# Nanobody mutations against an anti-sigma factor antagonist

Target, an anti-sigma factor antagonist from Pseudomonadaceae: MSAQLIADKSVIRLQGEIDFANAKALQAQLSASVSQAGKQVRVDLSGVEHANSVGLSLLLSAARNAEAAGAQLVFSGLPQQLQSMAAVCGLEDWLAEHAATDSVQQQENP

Starting nanobody, numbered sequentially along the chain: QVQLVESGGGSVQPGESLRLSCQASGRLSRLYAVAWYRQAPGKQRELVARIVDEDVLVYGDSAWGRFTISRDNTRNTVYLQMTSLNVEDTAVYYCNGGPDPLPIDDDDDDYWGRGTQVTVSS

This is the structural model for those sequences.
Amino acid sequence: MSAQLIADKSVIRLQGEIDFANAKALQAQLSASVSQAGKQVRVDLSGVEHANSVGLSLLLSAARNAEAAGAQLVFSGLPQQLQSMAAVCGLEDWLAEHAATDSVQQQENP
Amino acid sequence: QVQLVESGGGSVQPGESLRLSCQASGRLSRLYAVAWYRQAPGKQRELVARIVDEDVLVYGDSAWGRFTISRDNTRNTVYLQMTSLNVEDTAVYYCNGGPDPLPIDDDDDDYWGRGTQVTVSS
Repeated sequence: MSAQLIADKSVIRLQGEIDFANAKALQAQLSASVSQAGKQVRVDLSGVEHANSVGLSLLLSAARNAEAAGAQLVFSGLPQQLQSMAAVCGLEDWLAEHAATDSVQQQENP
Repeated sequence: QVQLVESGGGSVQPGESLRLSCQASGRLSRLYAVAWYRQAPGKQRELVARIVDEDVLVYGDSAWGRFTISRDNTRNTVYLQMTSLNVEDTAVYYCNGGPDPLPIDDDDDDYWGRGTQVTVSS
């Protein structure tokens, strides 16, 4: 099974399937893309057709890599599978903290 | 040591296709990640496409949908199939490979070709 990553500077799009077979390689590529994306990074998951529990680990790793690089990271287009797994794993609040910025775009205050 | 030699560049008209090849002089299977980068005059070198092992494909935004990277370890060759070319694709295209999934500038484990010119003009 394969996955694709499309890197557009501050936007990183994932497509295909995230599973145990490809997670290690995908994590490395995502980490690299996040490190090179600047201070604001959006990871778009709308193209992810299937993901298992390793998908949550990938998101957590990406957020840690962004923090280490001094960048803010948001996720968009989260597949229902990952949202459901986040709920089961007690990660709903963490996920909301990394997803909510787009729904409140008119409230930017310094 | 692995040497990478690009070929297949040339002059084409907008809308045409080219297939770039990158021949490895050693075992291509030693290169965990292989990639194509490009550099247009006055611009920074940018990723076009990367294939990590055979499981993960990475594309730059300008390449997505038009270009396809592949590797054939039995022929020791990496390919970049380019379609729907436009003038903005004019650049020198470089093949890169190494045991790391990212290009690292600091030692022997990363290999770069000398490049092949692609020119798109009407």

Every structure and binding outcome here was predicted by computation, and none was measured.

## Candidate 1

Val52Asp and Val58Leu, both in CDR2, had a strongly negative predicted effect. Val52 had rested against Ala25 and Gln29 in a target helix, and Val58 against target Leu5 and Gln29. The mutant could not be placed reliably. A buried carboxylate or a bulkier leucine could each have spoiled the fit.

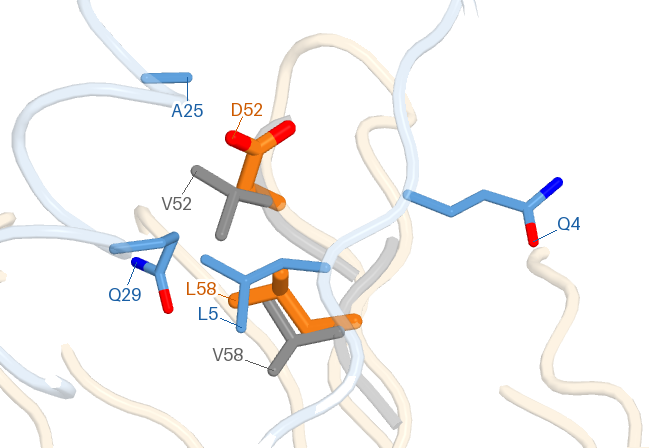
Val52Asp and Val58Leu overlaid on the earlier pose near target Leu5, Ala25 and Gln29, with old side chains gray, new ones orange and target residues blue. In every panel, a dashed line is a polar contact in that particular model; a bond that most other predictions lack is treated as absent in the text.

## Candidate 2

Leu57Thr in CDR2 and Ile104Tyr in CDR3 were together predicted to be beneficial, and this became the working design. Thr57 gave up leucine's contact with target Gln4 but kept the backbone hydrogen bonds to Ala3 and Leu5 of the same strand. Threonine favors extended backbones and may have suited this pairing, although the mutations were not separated. Position 104 made no persistent contact before or after, while Pro103 replaced Leu102 against target Ala32.

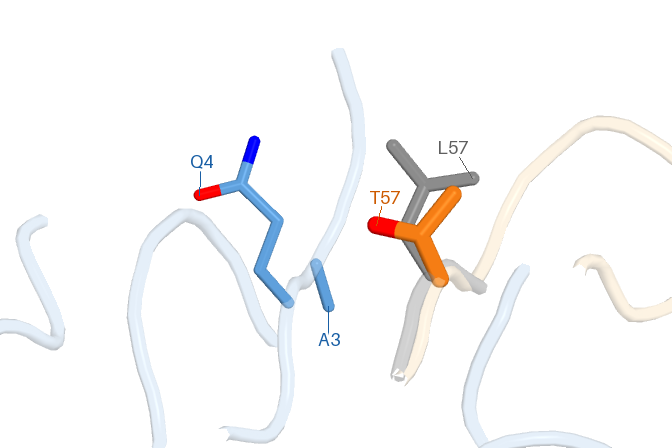
Leu57Thr beside target Ala3 and Gln4.

## Candidate 3

Asp55Lys and Val56Ala in CDR2, with Pro103Gly in CDR3, were predicted to be severely deleterious. No dependable complex emerged. Asp55 had bonded to the backbone of target Ala3, Val56 had covered target Ala25 and Leu26, and Pro103 had met target Ala32. Trimming two nonpolar contacts at once was a plausible cause.

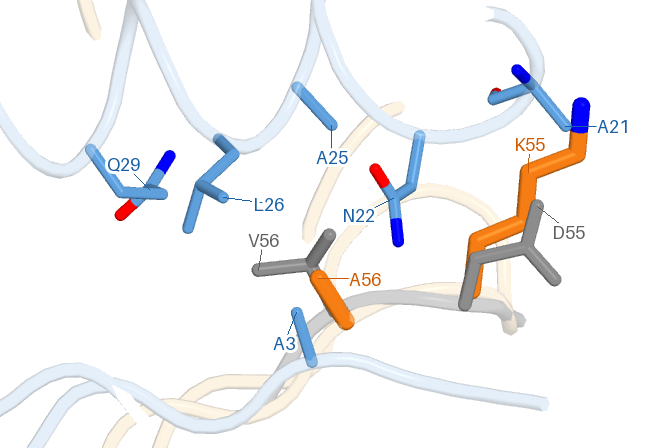
Asp55Lys and Val56Ala on the earlier pose, near target Ala3, Ala25 and Leu26.

## Candidate 4

For Tyr59Asp in CDR2, the predicted effect was strongly negative, leaving the binding mode uncertain. Tyr59 had paired its backbone with target Leu5 and Ala7. Aspartate is a poor strand former and offers little nonpolar surface, so it probably undermined that pairing.

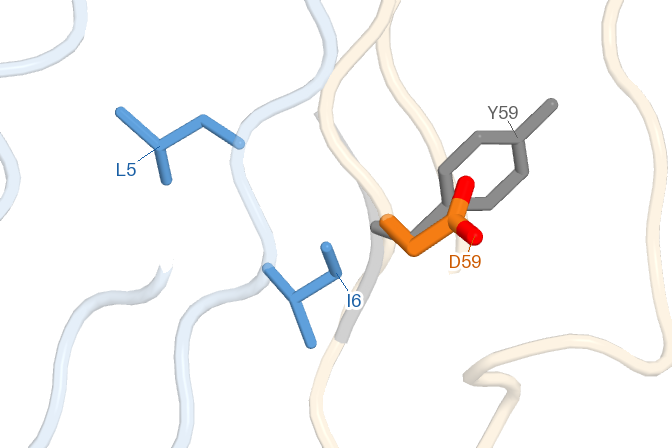
Tyr59Asp on the earlier pose, beside target Leu5 and Ile6.

## Candidate 5

Combining Val56Lys, Thr57Leu and the CDR3 mutation Pro101Lys gave a sharply negative predicted effect and no trustworthy placement. Leu57 merely restored a residue already tolerated, which cast suspicion on the lysines. They put charge where Val56 had met target Ala25 and Leu26, and where Pro101 had lain against target Ala28, its backbone bonded to target Gln29.

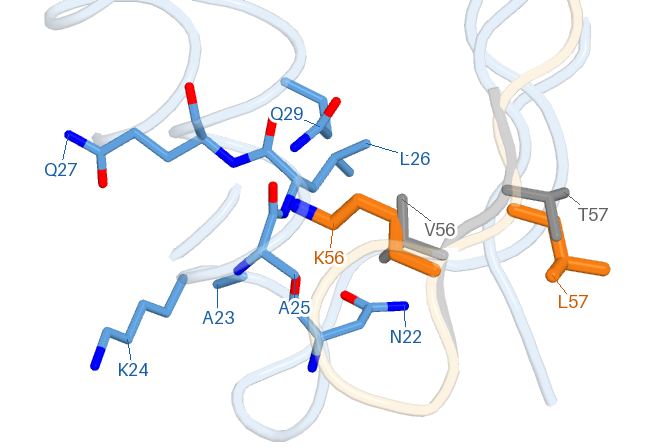
Val56Lys and Thr57Leu on the earlier pose, with target Ala25, Leu26 and Gln29.

## Candidate 6

Val34Met in CDR1, Val52Thr in CDR2 and Asp107Ser in CDR3 were predicted to be deleterious. Only position 52 had consistently touched the target, and threonine there kept target Gln29 but lost Ala25. Binder Glu54 took up the alanine contact, while Asp55 lost its backbone bond to target Ala3. A hydroxyl in place of a methyl may have unsettled the loop, though indirect effects of the other mutations remained possible.

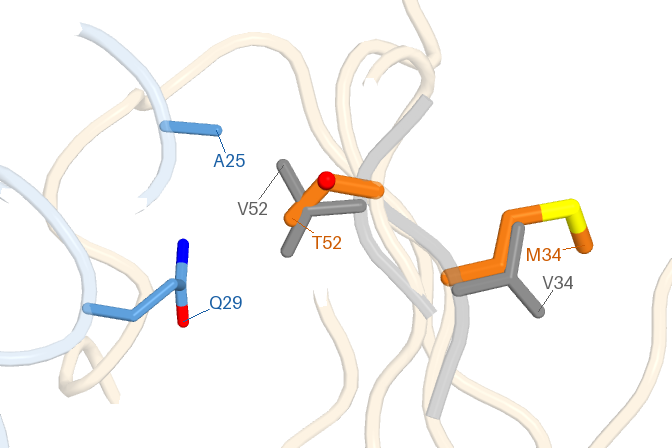
Val52Thr and Val34Met, shown with target Ala25 and Gln29.

## Candidate 7

Tyr59Leu had a negative predicted effect. Leucine preserved the backbone bonds and added contacts with target Gln4 and Ile6. Thr57 gained a hydrogen bond to that glutamine, while framework Trp64 lost touch with it. The contacts did not clearly explain the decline, though leucine may have supported the strand less well than an aromatic ring.

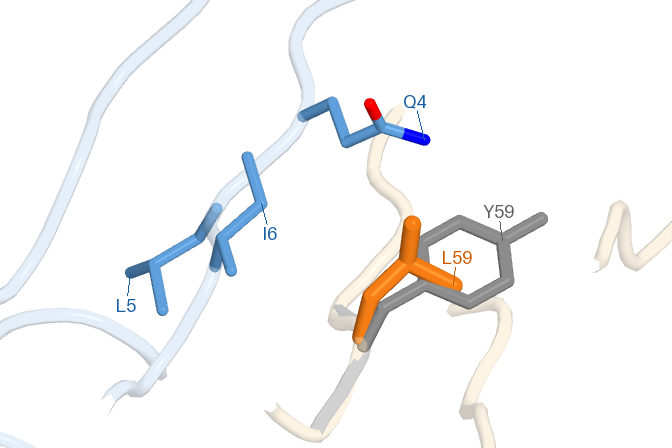
Tyr59Leu alongside target Gln4, Leu5 and Ile6.

## Candidate 8

On its own, Val56Arg was predicted to be highly deleterious. The nanobody no longer settled into a credible position. A long, charged side chain evidently could not stand in for a compact valine against the nonpolar Ala25 and Leu26 of the target.

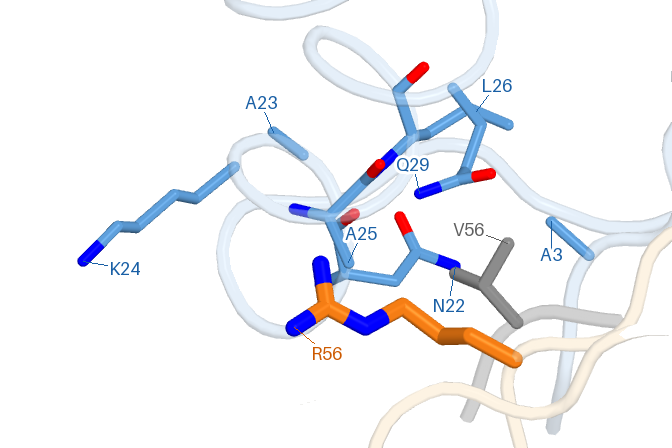
Val56Arg on the earlier pose, near target Ala25 and Leu26.

## Candidate 9

The predicted effect of Thr57His was negative. The backbone bonds to target Ala3 and Leu5 survived, so the contacts offered no explanation. Histidine's weaker preference for strands was one possibility.

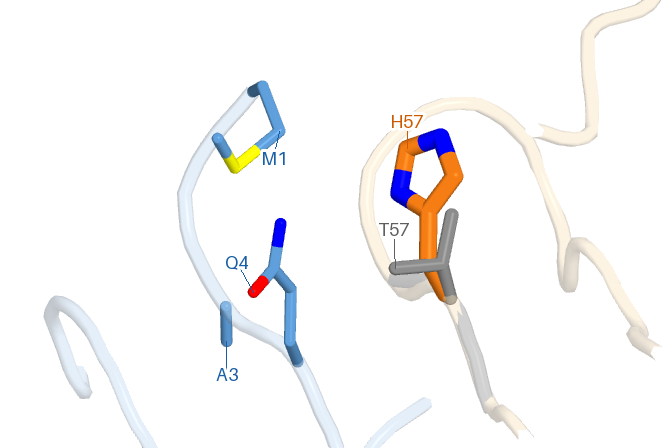
Thr57His near target Met1, Ala3 and Gln4.

## Candidate 10

Val52Arg, Val56Ile and Val58Ile together were predicted to be very deleterious, and the complex could not be modelled with confidence. These valines had faced target Leu5, Ala25, Leu26 and Gln29. Enlarging them all probably overfilled the space, but the arginine alone might have been responsible, so the isoleucines could not be judged.

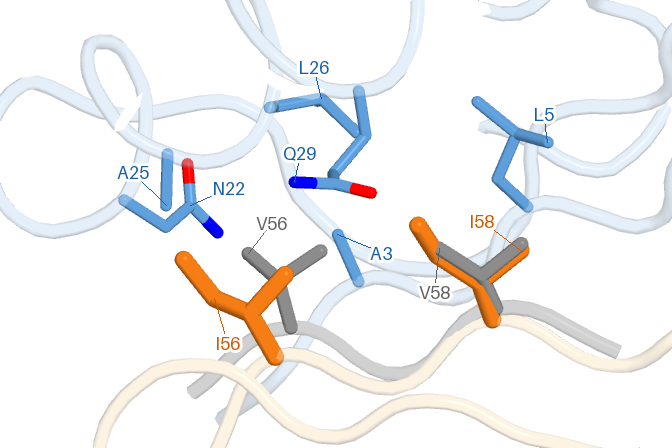
Val56Ile and Val58Ile on the earlier pose, with target Leu5, Ala25, Leu26 and Gln29.

## Candidate 11

With Thr57Ile and Leu102Val, the predicted effect was negative. Ile57 retained the strand pairing. In CDR3, Leu102 had only grazed target Ala28 and Gln29; valine sat against Ala28 and Ala32, but binder Pro103 lost its contact with the latter. Either that exchange or the loss of threonine's small, polar side chain could have been the cost.

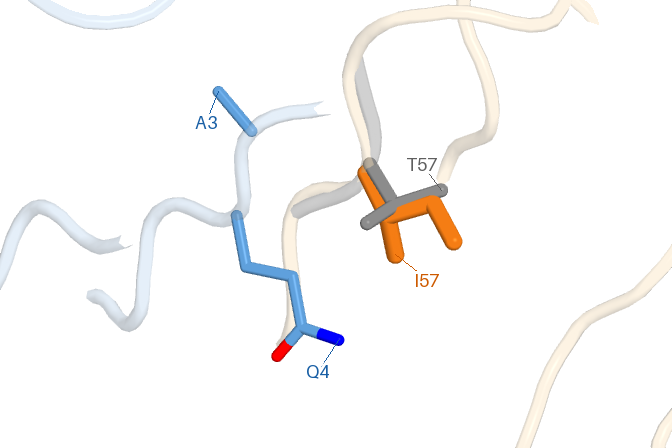
Thr57Ile next to target Ala3 and Gln4.

## Candidate 12

Arg50Gly, Tyr59Phe and Leu102Ile had a large negative predicted effect, with no well-defined binding mode. Glycine removed the CDR2 side chain that had hydrogen-bonded to target Gln29. This was chemically the most drastic mutation, since Phe59 kept a ring at the paired strand and Leu102 had been marginal, but none was isolated.

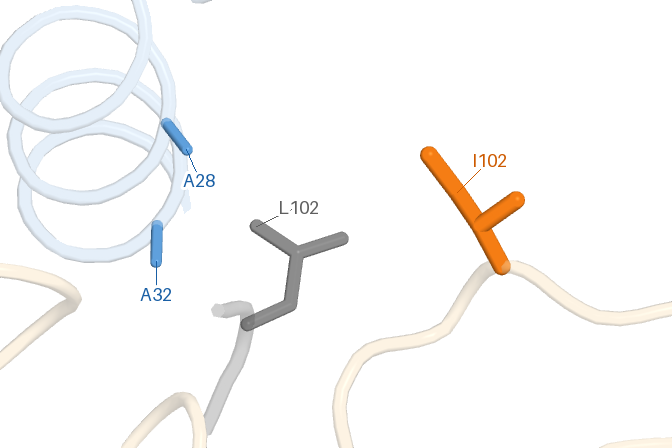
Leu102Ile on the earlier pose, near target Ala28 and Ala32.

## Candidate 13

Arg30Ser in CDR1, with Glu54Asp and Tyr59Trp in CDR2, had a positive predicted effect, making this the new working design. Trp59 kept tyrosine's backbone bonds, lay against target Ile6 and hydrogen-bonded to target Gln4. Binder Asp55 also reached target Asn22. Positions 30 and 54 lacked lasting contacts before and after, so the broad indole covering the strand was a likely, though unproven, source of the gain.

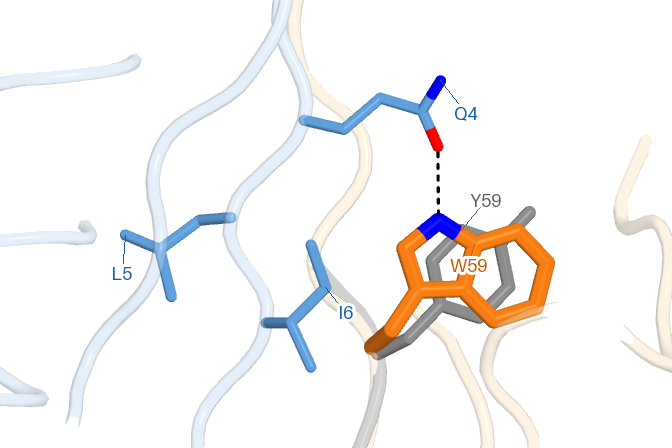
Tyr59Trp beside target Gln4, Leu5 and Ile6.

## Candidate 14

Tyr32Asp in CDR1, Asp55Val and Thr57Val were predicted to be deleterious. The nanobody shifted, and position 32 lost its faint contact with target Ala25. Val55 now met target Ala25, Leu26 and Gln29, and Val57 met target Leu5 and Gln29, largely taking over from Val56 and Val58. Positions 55 and 57 lost their backbone bonds to the target strand, suggesting that the new valines had drawn CDR2 out of register.

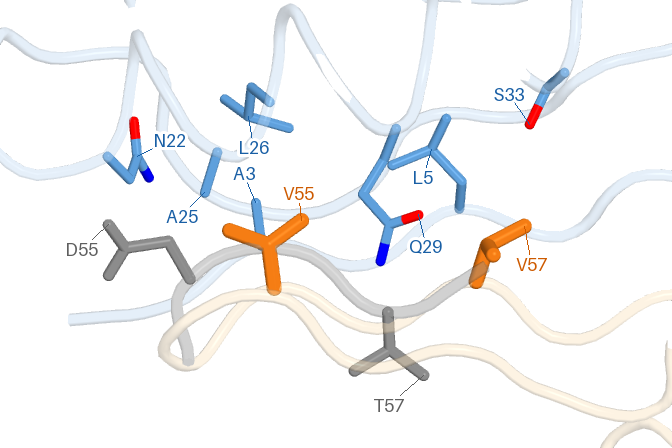
Asp55Val and Thr57Val, with the old binder overlaid on the new pose, near target Leu5, Ala25, Leu26 and Gln29.

## Candidate 15

Arg50Asn alone had a strongly negative predicted effect. Arginine only brushed target Gln29 in this working design, as did asparagine, and the one contact lost was between Val52 and target Ala25. That hardly explained so large a drop. Arginine's length or charge may have helped support the neighboring loops.

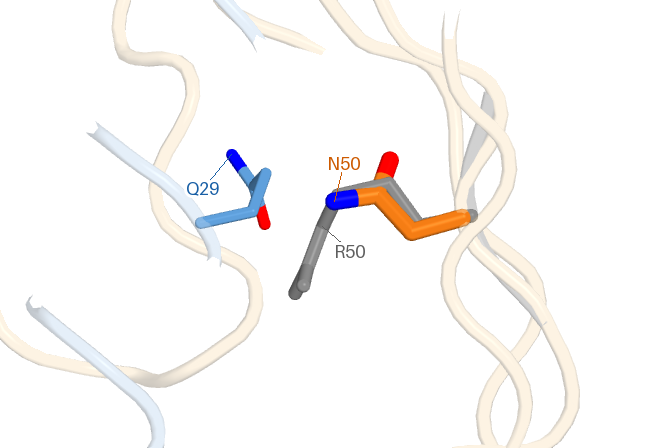
Arg50Asn with target Gln29.

## Candidate 16

Asp53Pro in CDR2 was predicted to be beneficial and was carried forward as the working design. Aspartate had made no regular contact, and proline only skimmed target Ala25, but its neighbors rearranged. Asp54 came against target Ala21 and Asn22, and Asp55 moved from target Asn22 to Ser2. Val52 lost target Ala25, and Trp59 its hydrogen bond to target Gln4. Proline probably acted by holding the turn in a favorable shape.

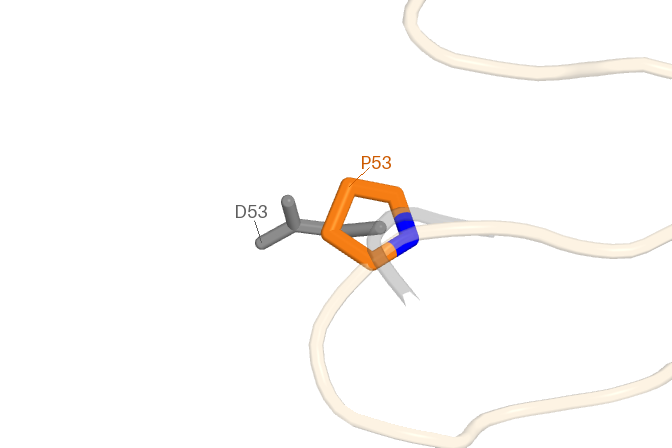
Asp53Pro, with no target residue close enough to be drawn.

## Candidate 17

Arg50Leu with Pro103Leu was predicted to be severely deleterious, and no convincing complex formed. Leucine could not reproduce the hydrogen bond Arg50 was again making to target Gln29. The second mutation removed the rigid proline resting on target Ala32, so both may have contributed.

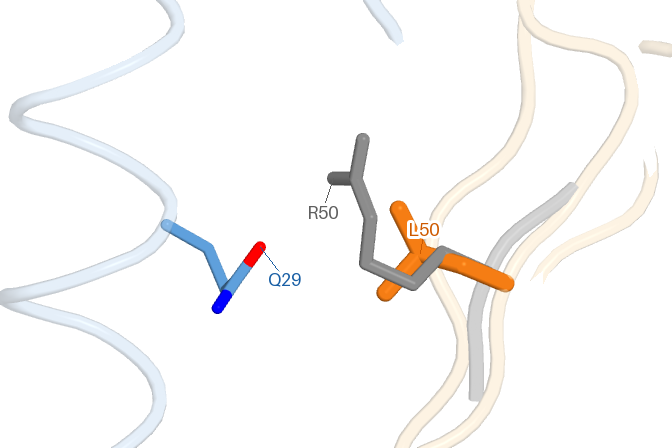
Arg50Leu on the earlier pose, near target Gln29.

## Candidate 18

Asp55Phe gave a negative predicted effect. Phenylalanine retained the contact with target Ser2 and the backbone bond to target Ala3, and Trp59 even gained packing and a hydrogen bond with target Gln4. The contacts thus left the result unexplained; aspartate may simply have suited an exposed turn better than a hydrophobic ring.

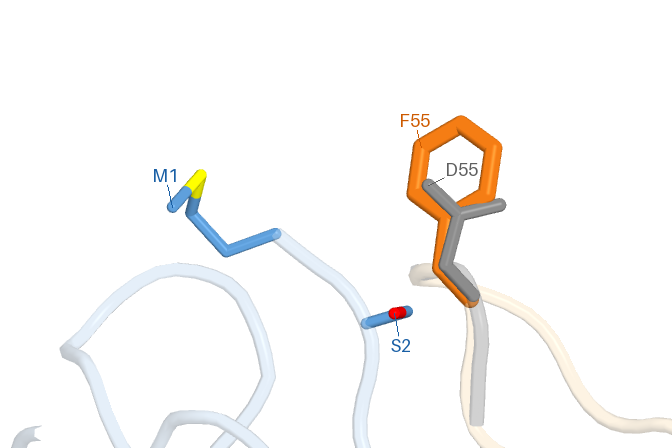
Asp55Phe beside target Met1 and Ser2.

## Candidate 19

For Arg50Asn with Val58Met, the predicted effect was strongly negative. Asn50 still hydrogen-bonded to target Gln29, while Met58 kept target Leu5 but exchanged Gln29 for Ser33. Pro101 gained target Ala28, yet Val52 lost target Gln29 and Asp54 left target Ala21 and Asn22. As in candidate 15, asparagine failed to replace arginine, so methionine's own effect remained unclear.

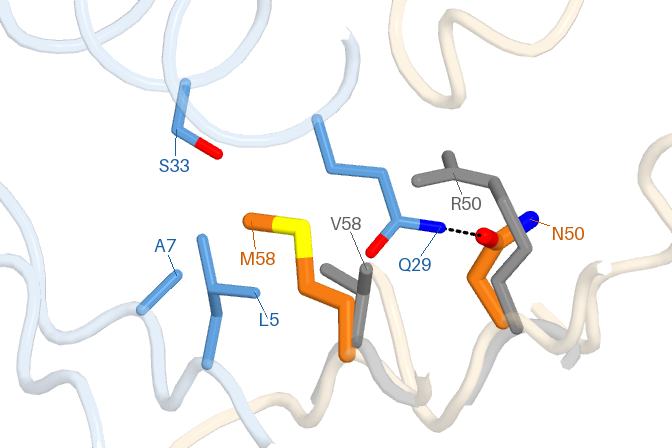
Val58Met and Arg50Asn with target Leu5, Gln29 and Ser33.

## The final design

Candidate 16 was the best overall, with a confidently modelled interface and much better predicted binding than the start. It carried Arg30Ser, Asp53Pro, Glu54Asp, Leu57Thr, Tyr59Trp and Ile104Tyr.

Final sequence: QVQLVESGGGSVQPGESLRLSCQASGRLSSLYAVAWYRQAPGKQRELVARIVPDDVTVWGDSAWGRFTISRDNTRNTVYLQMTSLNVEDTAVYYCNGGPDPLPYDDDDDDYWGRGTQVTVSS

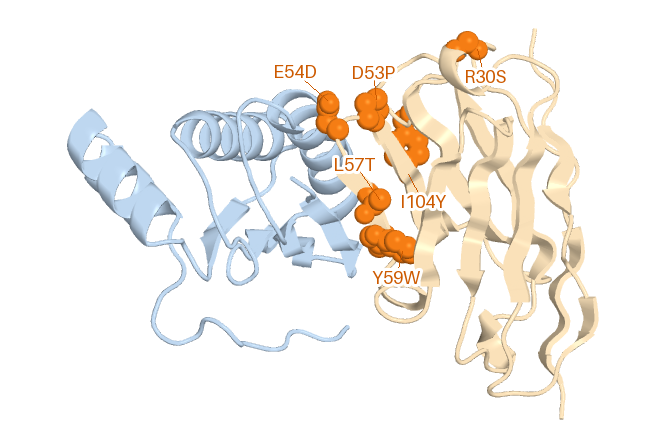
The final complex, with the target pale blue, the nanobody pale orange and the mutated side chains as orange spheres.

## What this target wants

The predictions favored a binder that paired with the target's N-terminal strand, using the backbone of positions 55, 57, 59 and 61 against target Ala3, Leu5 and Ala7. Threonine was preferred at 57 and a large aromatic at 59, where tryptophan joined framework Trp64 over target Ile6. Framework Asp61 formed a salt bridge with target Arg13, despite lying near the like-charged target Asp8.

Toward the helix, the models favored compact valines at 52, 56 and 58, covering target Ala25, Leu26 and Gln29 along with the strand's Leu5. Pro53 and aspartates at 54 and 55 suited the turn, while Pro101, Leu102 and Pro103 lined target Ala28, Gln29 and Ala32. Arg50, beside target Gln29, was worth keeping, since every candidate that replaced it fared far worse.

The predictions argued against charge at 52, 56 or 59, shorter side chains at 50 and hydrophobic ones at 55. Added contacts were no guarantee of better predicted binding, particularly when the strand pairing slipped.